Student: The target is a DUF3077 domain-containing protein from Gammaproteobacteria: MNAQLAMKTQTTISLYGQLGNHAVVRLPGRRHPGLIVQSDTVAGFIAQLQEAQVSLRSGRTQRAEAEMALLIEVLQDWYAQIEGRLADAGEAMG

The starting binder is a nanobody, numbered sequentially along its chain: QVKLEESGGGLVQAGGSLRLSCAASGRTVSLLIMGWFRQTPGKERELVAAIWSGGSYTHYADSVKGRFTISRDNAKSTVYLQMNSLKPEDTAVYYCAAGKNLNDYRYWGPGTQVTVSS

This is the structural model for those sequences.
């Protein structure tokens, strides 16, 4: 058994802009910027997609598309935030 | 734009029940996550319960599990919170909220007071 996999490690990362429910970051050694999100936000995205699946199984295709479009819009807003904050810092996306 | 208005608050004895309603108006509110929050003076608002767009998926704070039930009627654009087995600790202003995900609630009602007397 490899006990080293259980160890907590610490590192320095770059943060871009104000911290909120998510953070725009660049991890050491990574070319592209990233996003830190809370685990309950991830669980909520799962539930949101599962609601769209319920709509599909119920034959409400137009509703399912609208439910998925709302999640796509959230991700598009997040991607734009990443672009904007990197630009504000004078840095390229990768 | 979405407008939210709570009703059903009031004074109730410990062990009693109340049903809160949140009337929503505005475009396409049926696609949003709806939630109930509560706040006591001097403390931050806390999430009590949330319900996703179709009503098939819900979330509850540990302190209210088994006692409170959130539901929604999308045809009436209304969200409900059935509160049973009320305790003095449930005394708070209760707010209805709507958003695109669990941590992104953009629309808020003015709140309704719930007071549970011992």
């Amino acid at each position: 058994m490899n006990a080293q996999l259980a160890m907590k490690t610490q590192t320095t990362i770059s943060l871009y802009g104000q911290l909120g429910n998510h953070a725009v970051v660049r991890l050491p050694g990574r070319r592209h910027p990233g996003l830190i999100v809370q685990s309950d936000t991830v669980a909520g995205f799962i539930a949101q997609l599962q609601e769209a699946q319920v709509s599909l199984r119920s034959g409400r295709t137009q509703r399912a598309e609208a439910e998925m479009a709302l999640l796509i819009e959230v991700l598009q807003d997040w991607y734009a935030q990443i672009e904007g904050r990197l630009a504000d810092a004078g840095e390229a996306m990768g | 734009q979405v407008k939210l208005e709570e009703s059903g608050g009031g004074l109730v004895q410990a062990g009693g029940s109340l049903r809160l309603s949140c009337a929503a108006s505005g475009r396409t509110v049926s696609l949003l996550i709806m939630g109930w929050f509560r706040q006591t003076p001097g403390k931050e608002r806390e999430l009590v319960a949330a319900i996703w767009s179709g009503g098939s998926y819900t979330h509850y704070a540990d302190s209210v599990k088994g006692r409170f039930t959130i539901s929604r009627d999308n045809a009436k654009s209304t969200v409900y919170l059935q509160m049973n087995s009320l305790k003095p600790e449930d005394t708070a202003v209760y707010y209805c909220a709507a958003g695109k995900n669990l941590n992104d609630y953009r629309y808020w009602g003015p709140g309704t007071q719930v007071t549970v007397s011992s």

Where do they meet?

Tutor: Mostly on the target's helices. The binder's CDR1 lies against target Arg63 and Ala66, while CDR2 covers target Gly44, Ala47, Gln48 and Glu51 and reaches Glu67. CDR3 spans target Asn21, Asp40, Phe45, Leu70, Glu73 and Val74. Every structure here, and every gain, loss or neutral effect, is computed rather than measured. Each variant is compared with the reference, the best design so far.

Student: What happens with L31Y in CDR1, S53M in CDR2 and R106S in CDR3?

Tutor: The modelled interface deteriorates sharply. In the reference, Leu31 rests against target Arg63 and Ala66, Ser53 hydrogen-bonds to target Arg63 and Glu67, and Arg106 has no lasting contact. Methionine lacks serine's hydrogen-bonding hydroxyl, but the variant cannot be placed reliably, so the cause is uncertain.

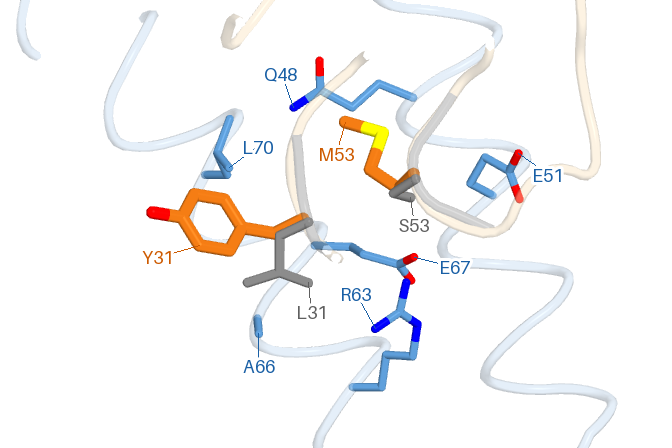
S53M and L31Y overlaid on the reference pose near target Arg63 and Glu67, with old side chains gray, new ones orange and target residues blue. Throughout, dashed lines are the polar contacts of just the one model drawn; the text counts only contacts that most of the models share.

Student: And S30D in CDR1 with N101V in CDR3?

Tutor: This variant is predicted to bind better and becomes the reference. Asp30 keeps the backbone hydrogen bond to target Arg63, though serine's side-chain bond goes. Asn101 touched target Phe45, whereas Val101 also reaches target Val74. A nonpolar side chain plausibly suits that patch, but either mutation could be responsible.

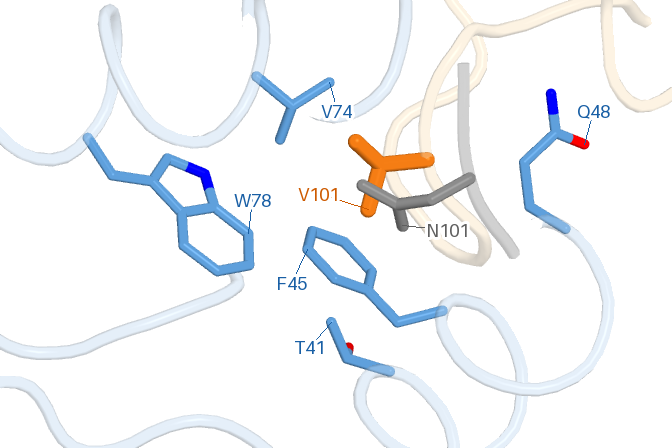
N101V beside target Phe45, Val74 and Trp78.

Student: What about K100M and V101F, both in CDR3?

Tutor: They are expected to hurt badly, and no dependable pose emerges. Lys100 lay along target Leu70 and Val74 and formed a salt bridge with Glu73, which methionine cannot do. Phenylalanine may also be too large for Val101's place.

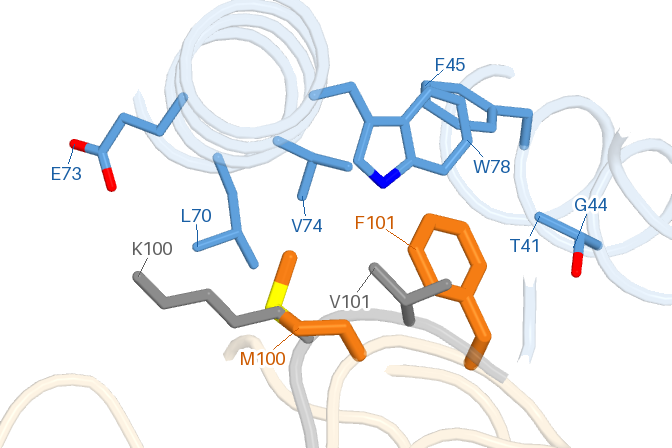
V101F and K100M near target Phe45, Leu70, Glu73 and Val74.

Student: Suppose we make L31S and S53G?

Tutor: The modelled interaction gets much weaker. Ser31 only grazes target Ala66, where leucine sat firmly, and Gly53 loses the hydrogen bonds to target Arg63 and Glu67. The smaller residues probably leave this surface underfilled.

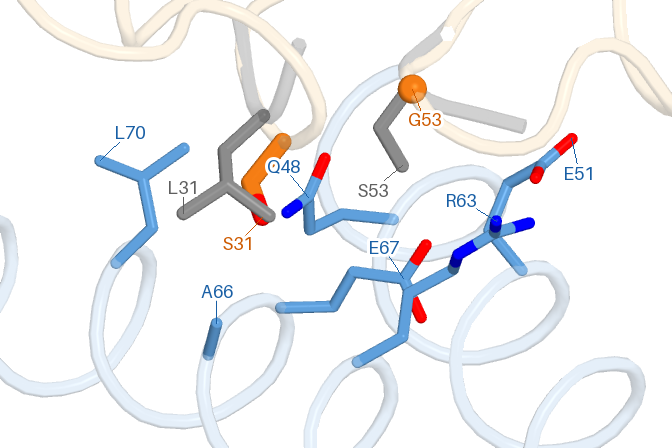
L31S and S53G near target Arg63, Ala66 and Glu67.

Student: How do D30S, L31R and V101N fare?

Tutor: Predicted binding is far worse. Arg31 gains a salt bridge with target Glu73 but gives up the contact with Ala66. Ser30 loses hold of target Arg63, and Asn101 keeps target Phe45 but not Val74. Two mutations merely restore starting residues, which casts suspicion on arginine without isolating it.

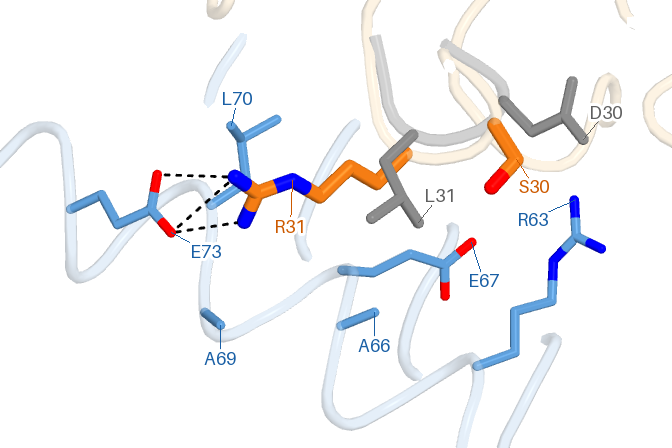
L31R and D30S near target Arg63, Ala66 and Glu73.

Student: What of G54S in CDR2 with D104S in CDR3?

Tutor: The modelled interface deteriorates greatly, leaving the binder's placement uncertain. Gly54 hydrogen-bonded to target Glu51 through its backbone, while Asp104 only brushed target Asn21. Glycine can adopt backbone angles that other residues resist, which this turn may need.

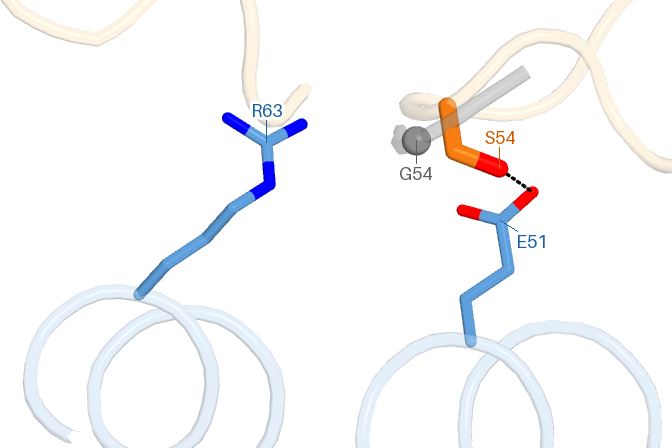
G54S near target Glu51 and Arg63.

Student: And L31F with G54N?

Tutor: That pair is also predicted to bind far worse, without a trustworthy pose. Both mutations add bulk, one where Leu31 met target Ala66 and the other where Gly54 bonded to target Glu51. Crowding at either spot is possible.

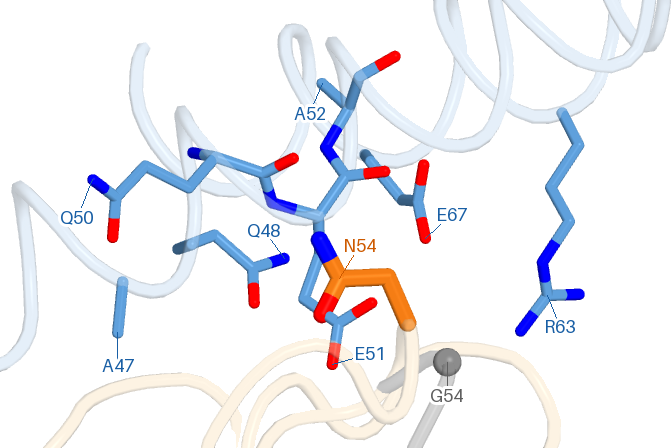
G54N overlaid on the reference pose near target Glu51, Arg63 and Glu67.

Student: What does L31S do alongside S53P?

Tutor: The pair is expected to hurt severely, and the complex is poorly defined. Serine offers target Ala66 less nonpolar surface than leucine. Proline constrains the backbone and lacks a hydroxyl, potentially upsetting Ser53's bonds to target Arg63 and Glu67.

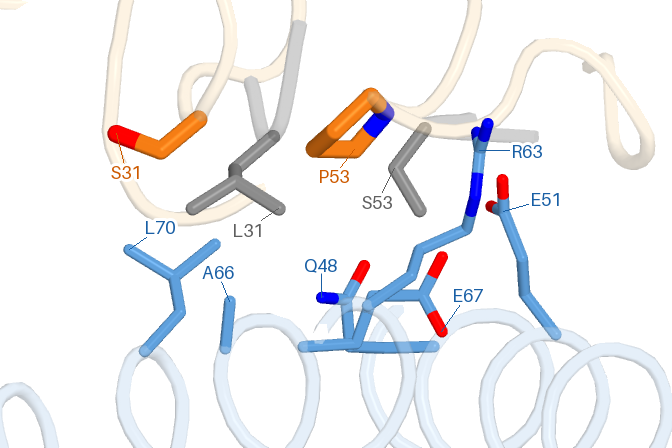
S53P and L31S near target Arg63, Ala66 and Glu67.

Student: How about S56T in CDR2 and D104E in CDR3?

Tutor: The modelled interaction gets stronger, and both carry forward into the new reference. Thr56 keeps serine's backbone bond to target Glu51 and adds a second hydrogen bond. Glu104 settles against target Asn21 and hydrogen-bonds to His22, presumably because it reaches farther than aspartate. Their separate contributions are unknown.

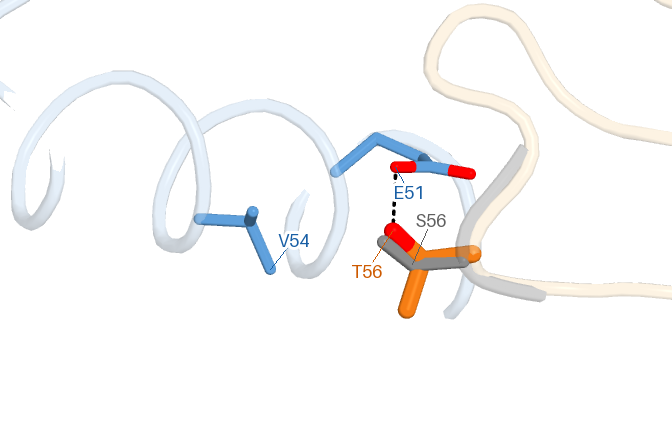
S56T beside target Glu51 and Val54.

Student: What follows from L32Y in CDR1, S53Q in CDR2 and L102F in CDR3?

Tutor: The modelled interface improves, making this the reference. Tyr32 rests on target Leu70, which Leu32 hardly reached. Gln53 keeps the bonds to target Arg63 and Glu67, adds one to the backbone of Gln48, and lies against Glu51. Phe102 extends leucine's contact with target Asp40 to Gly44. Binder Leu31 also gains target Arg63 and Leu70. Together, the larger side chains seem to fill spare room.

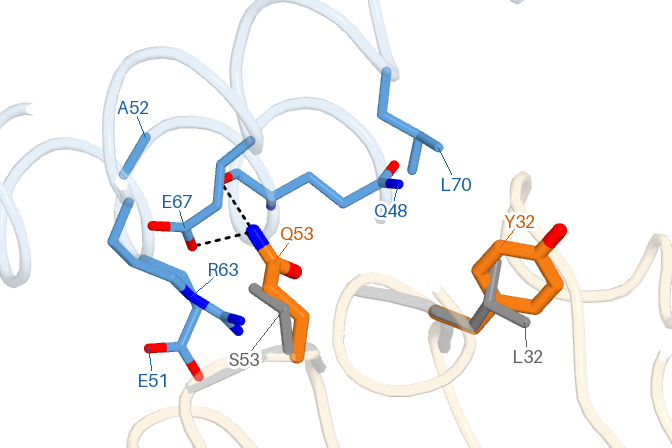
S53Q and L32Y near target Gln48, Glu51, Glu67 and Leu70.

Student: And W52T, G55R and T56Y, all in CDR2?

Tutor: These are predicted to bind much worse. Trp52 covered target Gly44, Ala47, Gln48 and Glu51 and bonded to Gly44's backbone, whereas Thr52 only hydrogen-bonds to Glu51. Arg55 loses glycine's backbone bond to that glutamate, despite its opposite charge. Tyr56 keeps its backbone bond but trades the other for packing. Losing the broad tryptophan ring is a likely contributor.

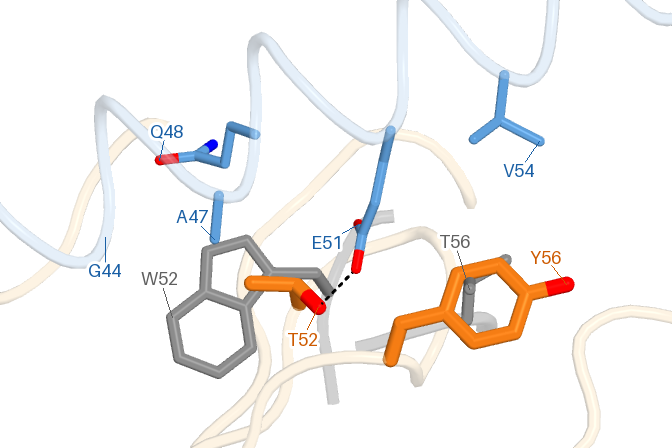
W52T and T56Y near target Gly44, Ala47, Gln48 and Glu51.

Student: What about T28G in CDR1 with R106D in CDR3?

Tutor: Predicted binding is essentially unchanged, and the reference stays. Neither position touches the target consistently, before or after. A salt bridge that binder Asp30 makes with target Arg63 in the current reference disappears, suggesting it is not decisive alone.

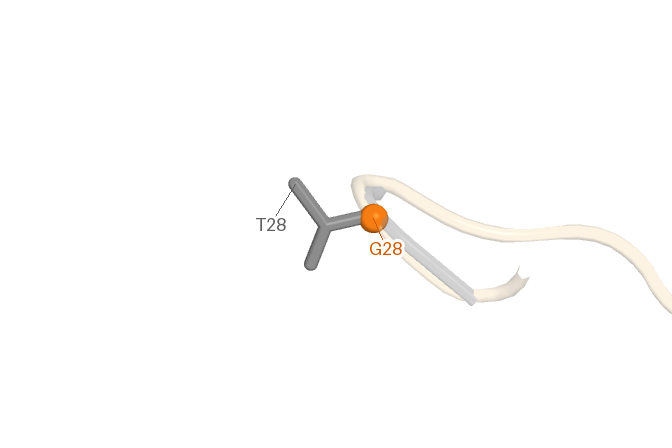
T28G, with no target residue close enough to be drawn.

Student: How does D30S do with G54Q?

Tutor: The modelled interaction gets far weaker. Ser30 swaps the salt bridge to target Arg63 for a hydrogen bond. Gln54 keeps its bond to target Glu51 and adds bonds to target Ser55, Arg60 and Glu67. However, binder Leu31 loses target Leu70, Trp52 loses target Glu51, and Gln53 loses its backbone bond to target Arg63. The new bonds may come at the cost of displacing neighbors.

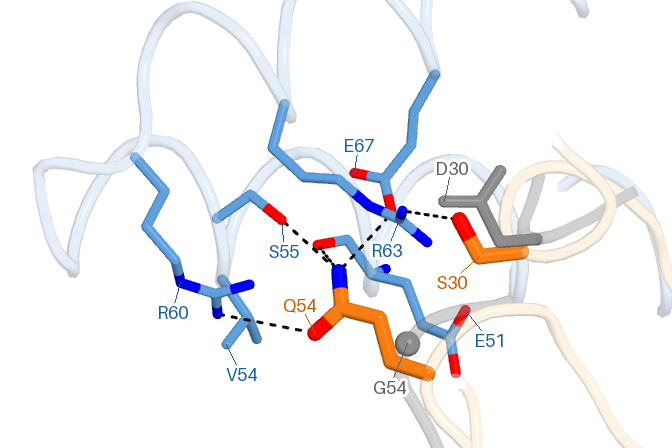
G54Q and D30S near target Glu51, Ser55, Arg60, Arg63 and Glu67.

Student: What happens with L31Y, G55W and F102L?

Tutor: They are expected to hurt considerably, and no reliable pose remains. Leu31 fitted among target Arg63, Ala66, Glu67 and Leu70, and Gly55's backbone bonded to target Glu51. Large rings may not fit either place. Leu102 restores the smaller residue where phenylalanine covered target Asp40 and Gly44.

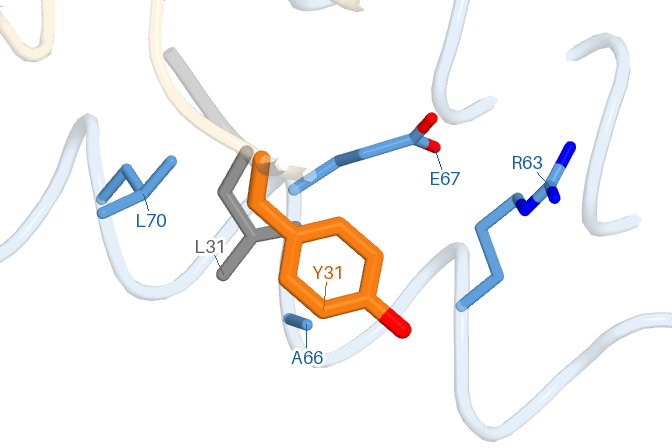
L31Y near target Arg63, Ala66, Glu67 and Leu70.

Student: And L31V with Y57P in CDR2?

Tutor: The modelled interface deteriorates markedly, with the binder's position unresolved. Valine has less reach than Leu31. Tyr57 lay against target Ala47, Gln50 and Glu51 and bonded to Glu51 through its backbone. Proline has neither the aromatic ring nor a backbone NH to donate.

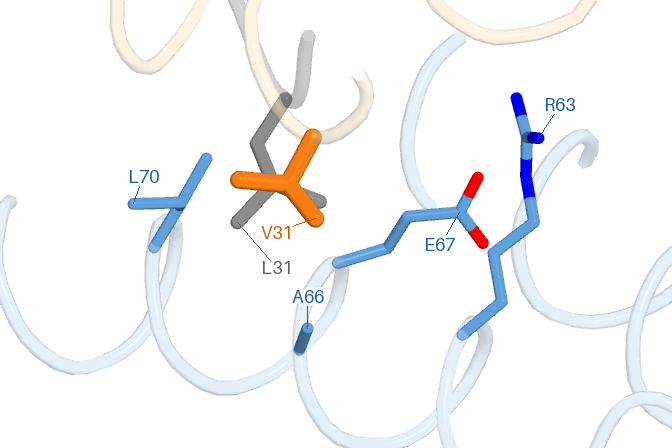
L31V near target Arg63, Ala66, Glu67 and Leu70.

Student: What about W52F with G54S?

Tutor: This variant is predicted to bind far worse and has no convincing pose. Phenylalanine is aromatic but lacks the ring NH that tryptophan can offer target Gly44's backbone. Ser54 again alters the turn at target Glu51, so we cannot single out either mutation.

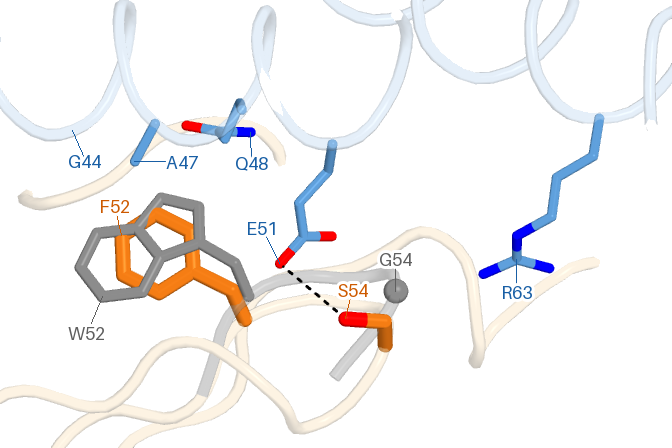
W52F and G54S near target Gly44, Gln48 and Glu51.

Student: How do Q53D and V101A turn out?

Tutor: The modelled interaction gets weaker. Asp53 forms a salt bridge with target Arg63, but loses glutamine's hydrogen bonds and sits near the negative charges of target Glu51 and Glu67, where repulsion is likely. Binder Gly54 also loses its bond to Glu51. Ala101 retains target Phe45 and Val74 but not Trp78, which Val101 reaches in the reference.

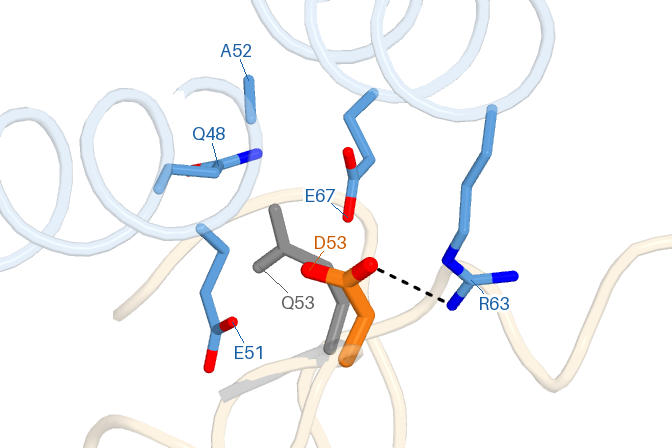
Q53D near target Glu51, Arg63 and Glu67.

Student: And D30A, W52S and, in CDR3, N103R?

Tutor: Predicted binding is much worse, and the pose is uncertain. Alanine cannot form Asp30's salt bridge to target Arg63, and serine offers little of Trp52's surface. Arginine replaces the compact Asn103, which bonded to target Asn21 and Asp40. The damage cannot be apportioned.

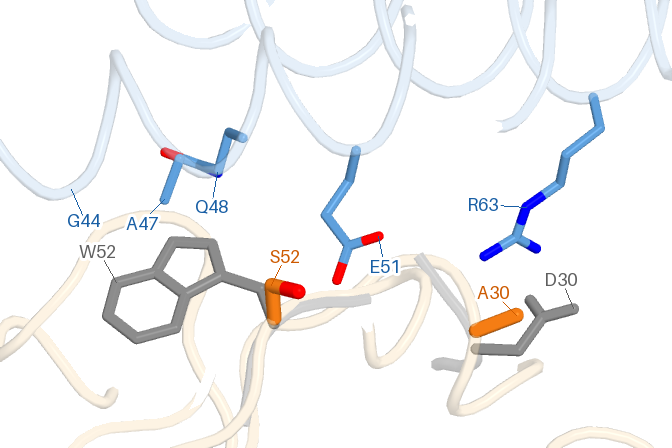
W52S and D30A overlaid on the reference pose near target Gly44, Gln48 and Arg63.

Student: Which design comes out best overall?

Tutor: The one carrying S30D, L32Y, S53Q, S56T, N101V, L102F and D104E. It is predicted to bind far better than the start, with a confidently modelled interface.

Its sequence is: QVKLEESGGGLVQAGGSLRLSCAASGRTVDLYIMGWFRQTPGKERELVAAIWQGGTYTHYADSVKGRFTISRDNAKSTVYLQMNSLKPEDTAVYYCAAGKVFNEYRYWGPGTQVTVSS

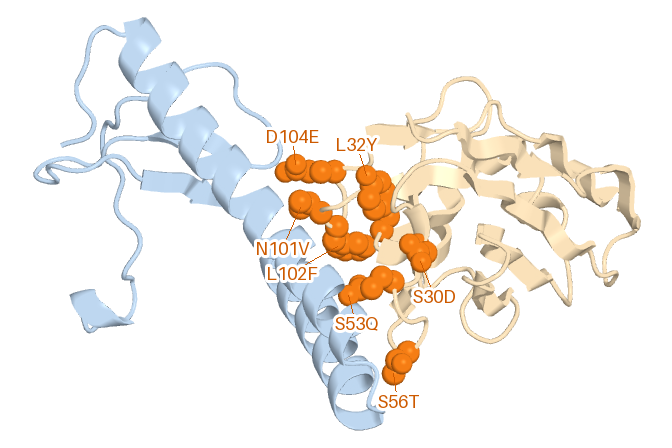
The whole final complex, with the target pale blue, the binder pale orange and side chains that differ from the start as orange spheres.

Student: So what does this target want from a binder?

Tutor: Mutations always came in groups, so individual preferences are inferences. In CDR2, the predictions favor Trp52 and Tyr57 against the target helix around Ala47, and a long, neutral, polar Gln53. Gly54, Gly55, Thr56 and Tyr57 surround target Glu51 with backbone hydrogen bonds.

In CDR1, they favor Asp30 near target Arg63, leucine at 31 against target Ala66, and Tyr32 on target Leu70. In CDR3, they favor Lys100 paired with target Glu73, a modest nonpolar Val101 among target Phe45, Val74 and Trp78, and Phe102 over target Asp40 and Gly44. Polar Asn103 and Glu104 reach target Asn21 and His22.

The predictions argue against replacing binder Leu31, Trp52, Gly54 or Gly55, since every variant doing so fares far worse. They also discourage proline in CDR2 and negative charge at binder position 53, even where it gains a salt bridge.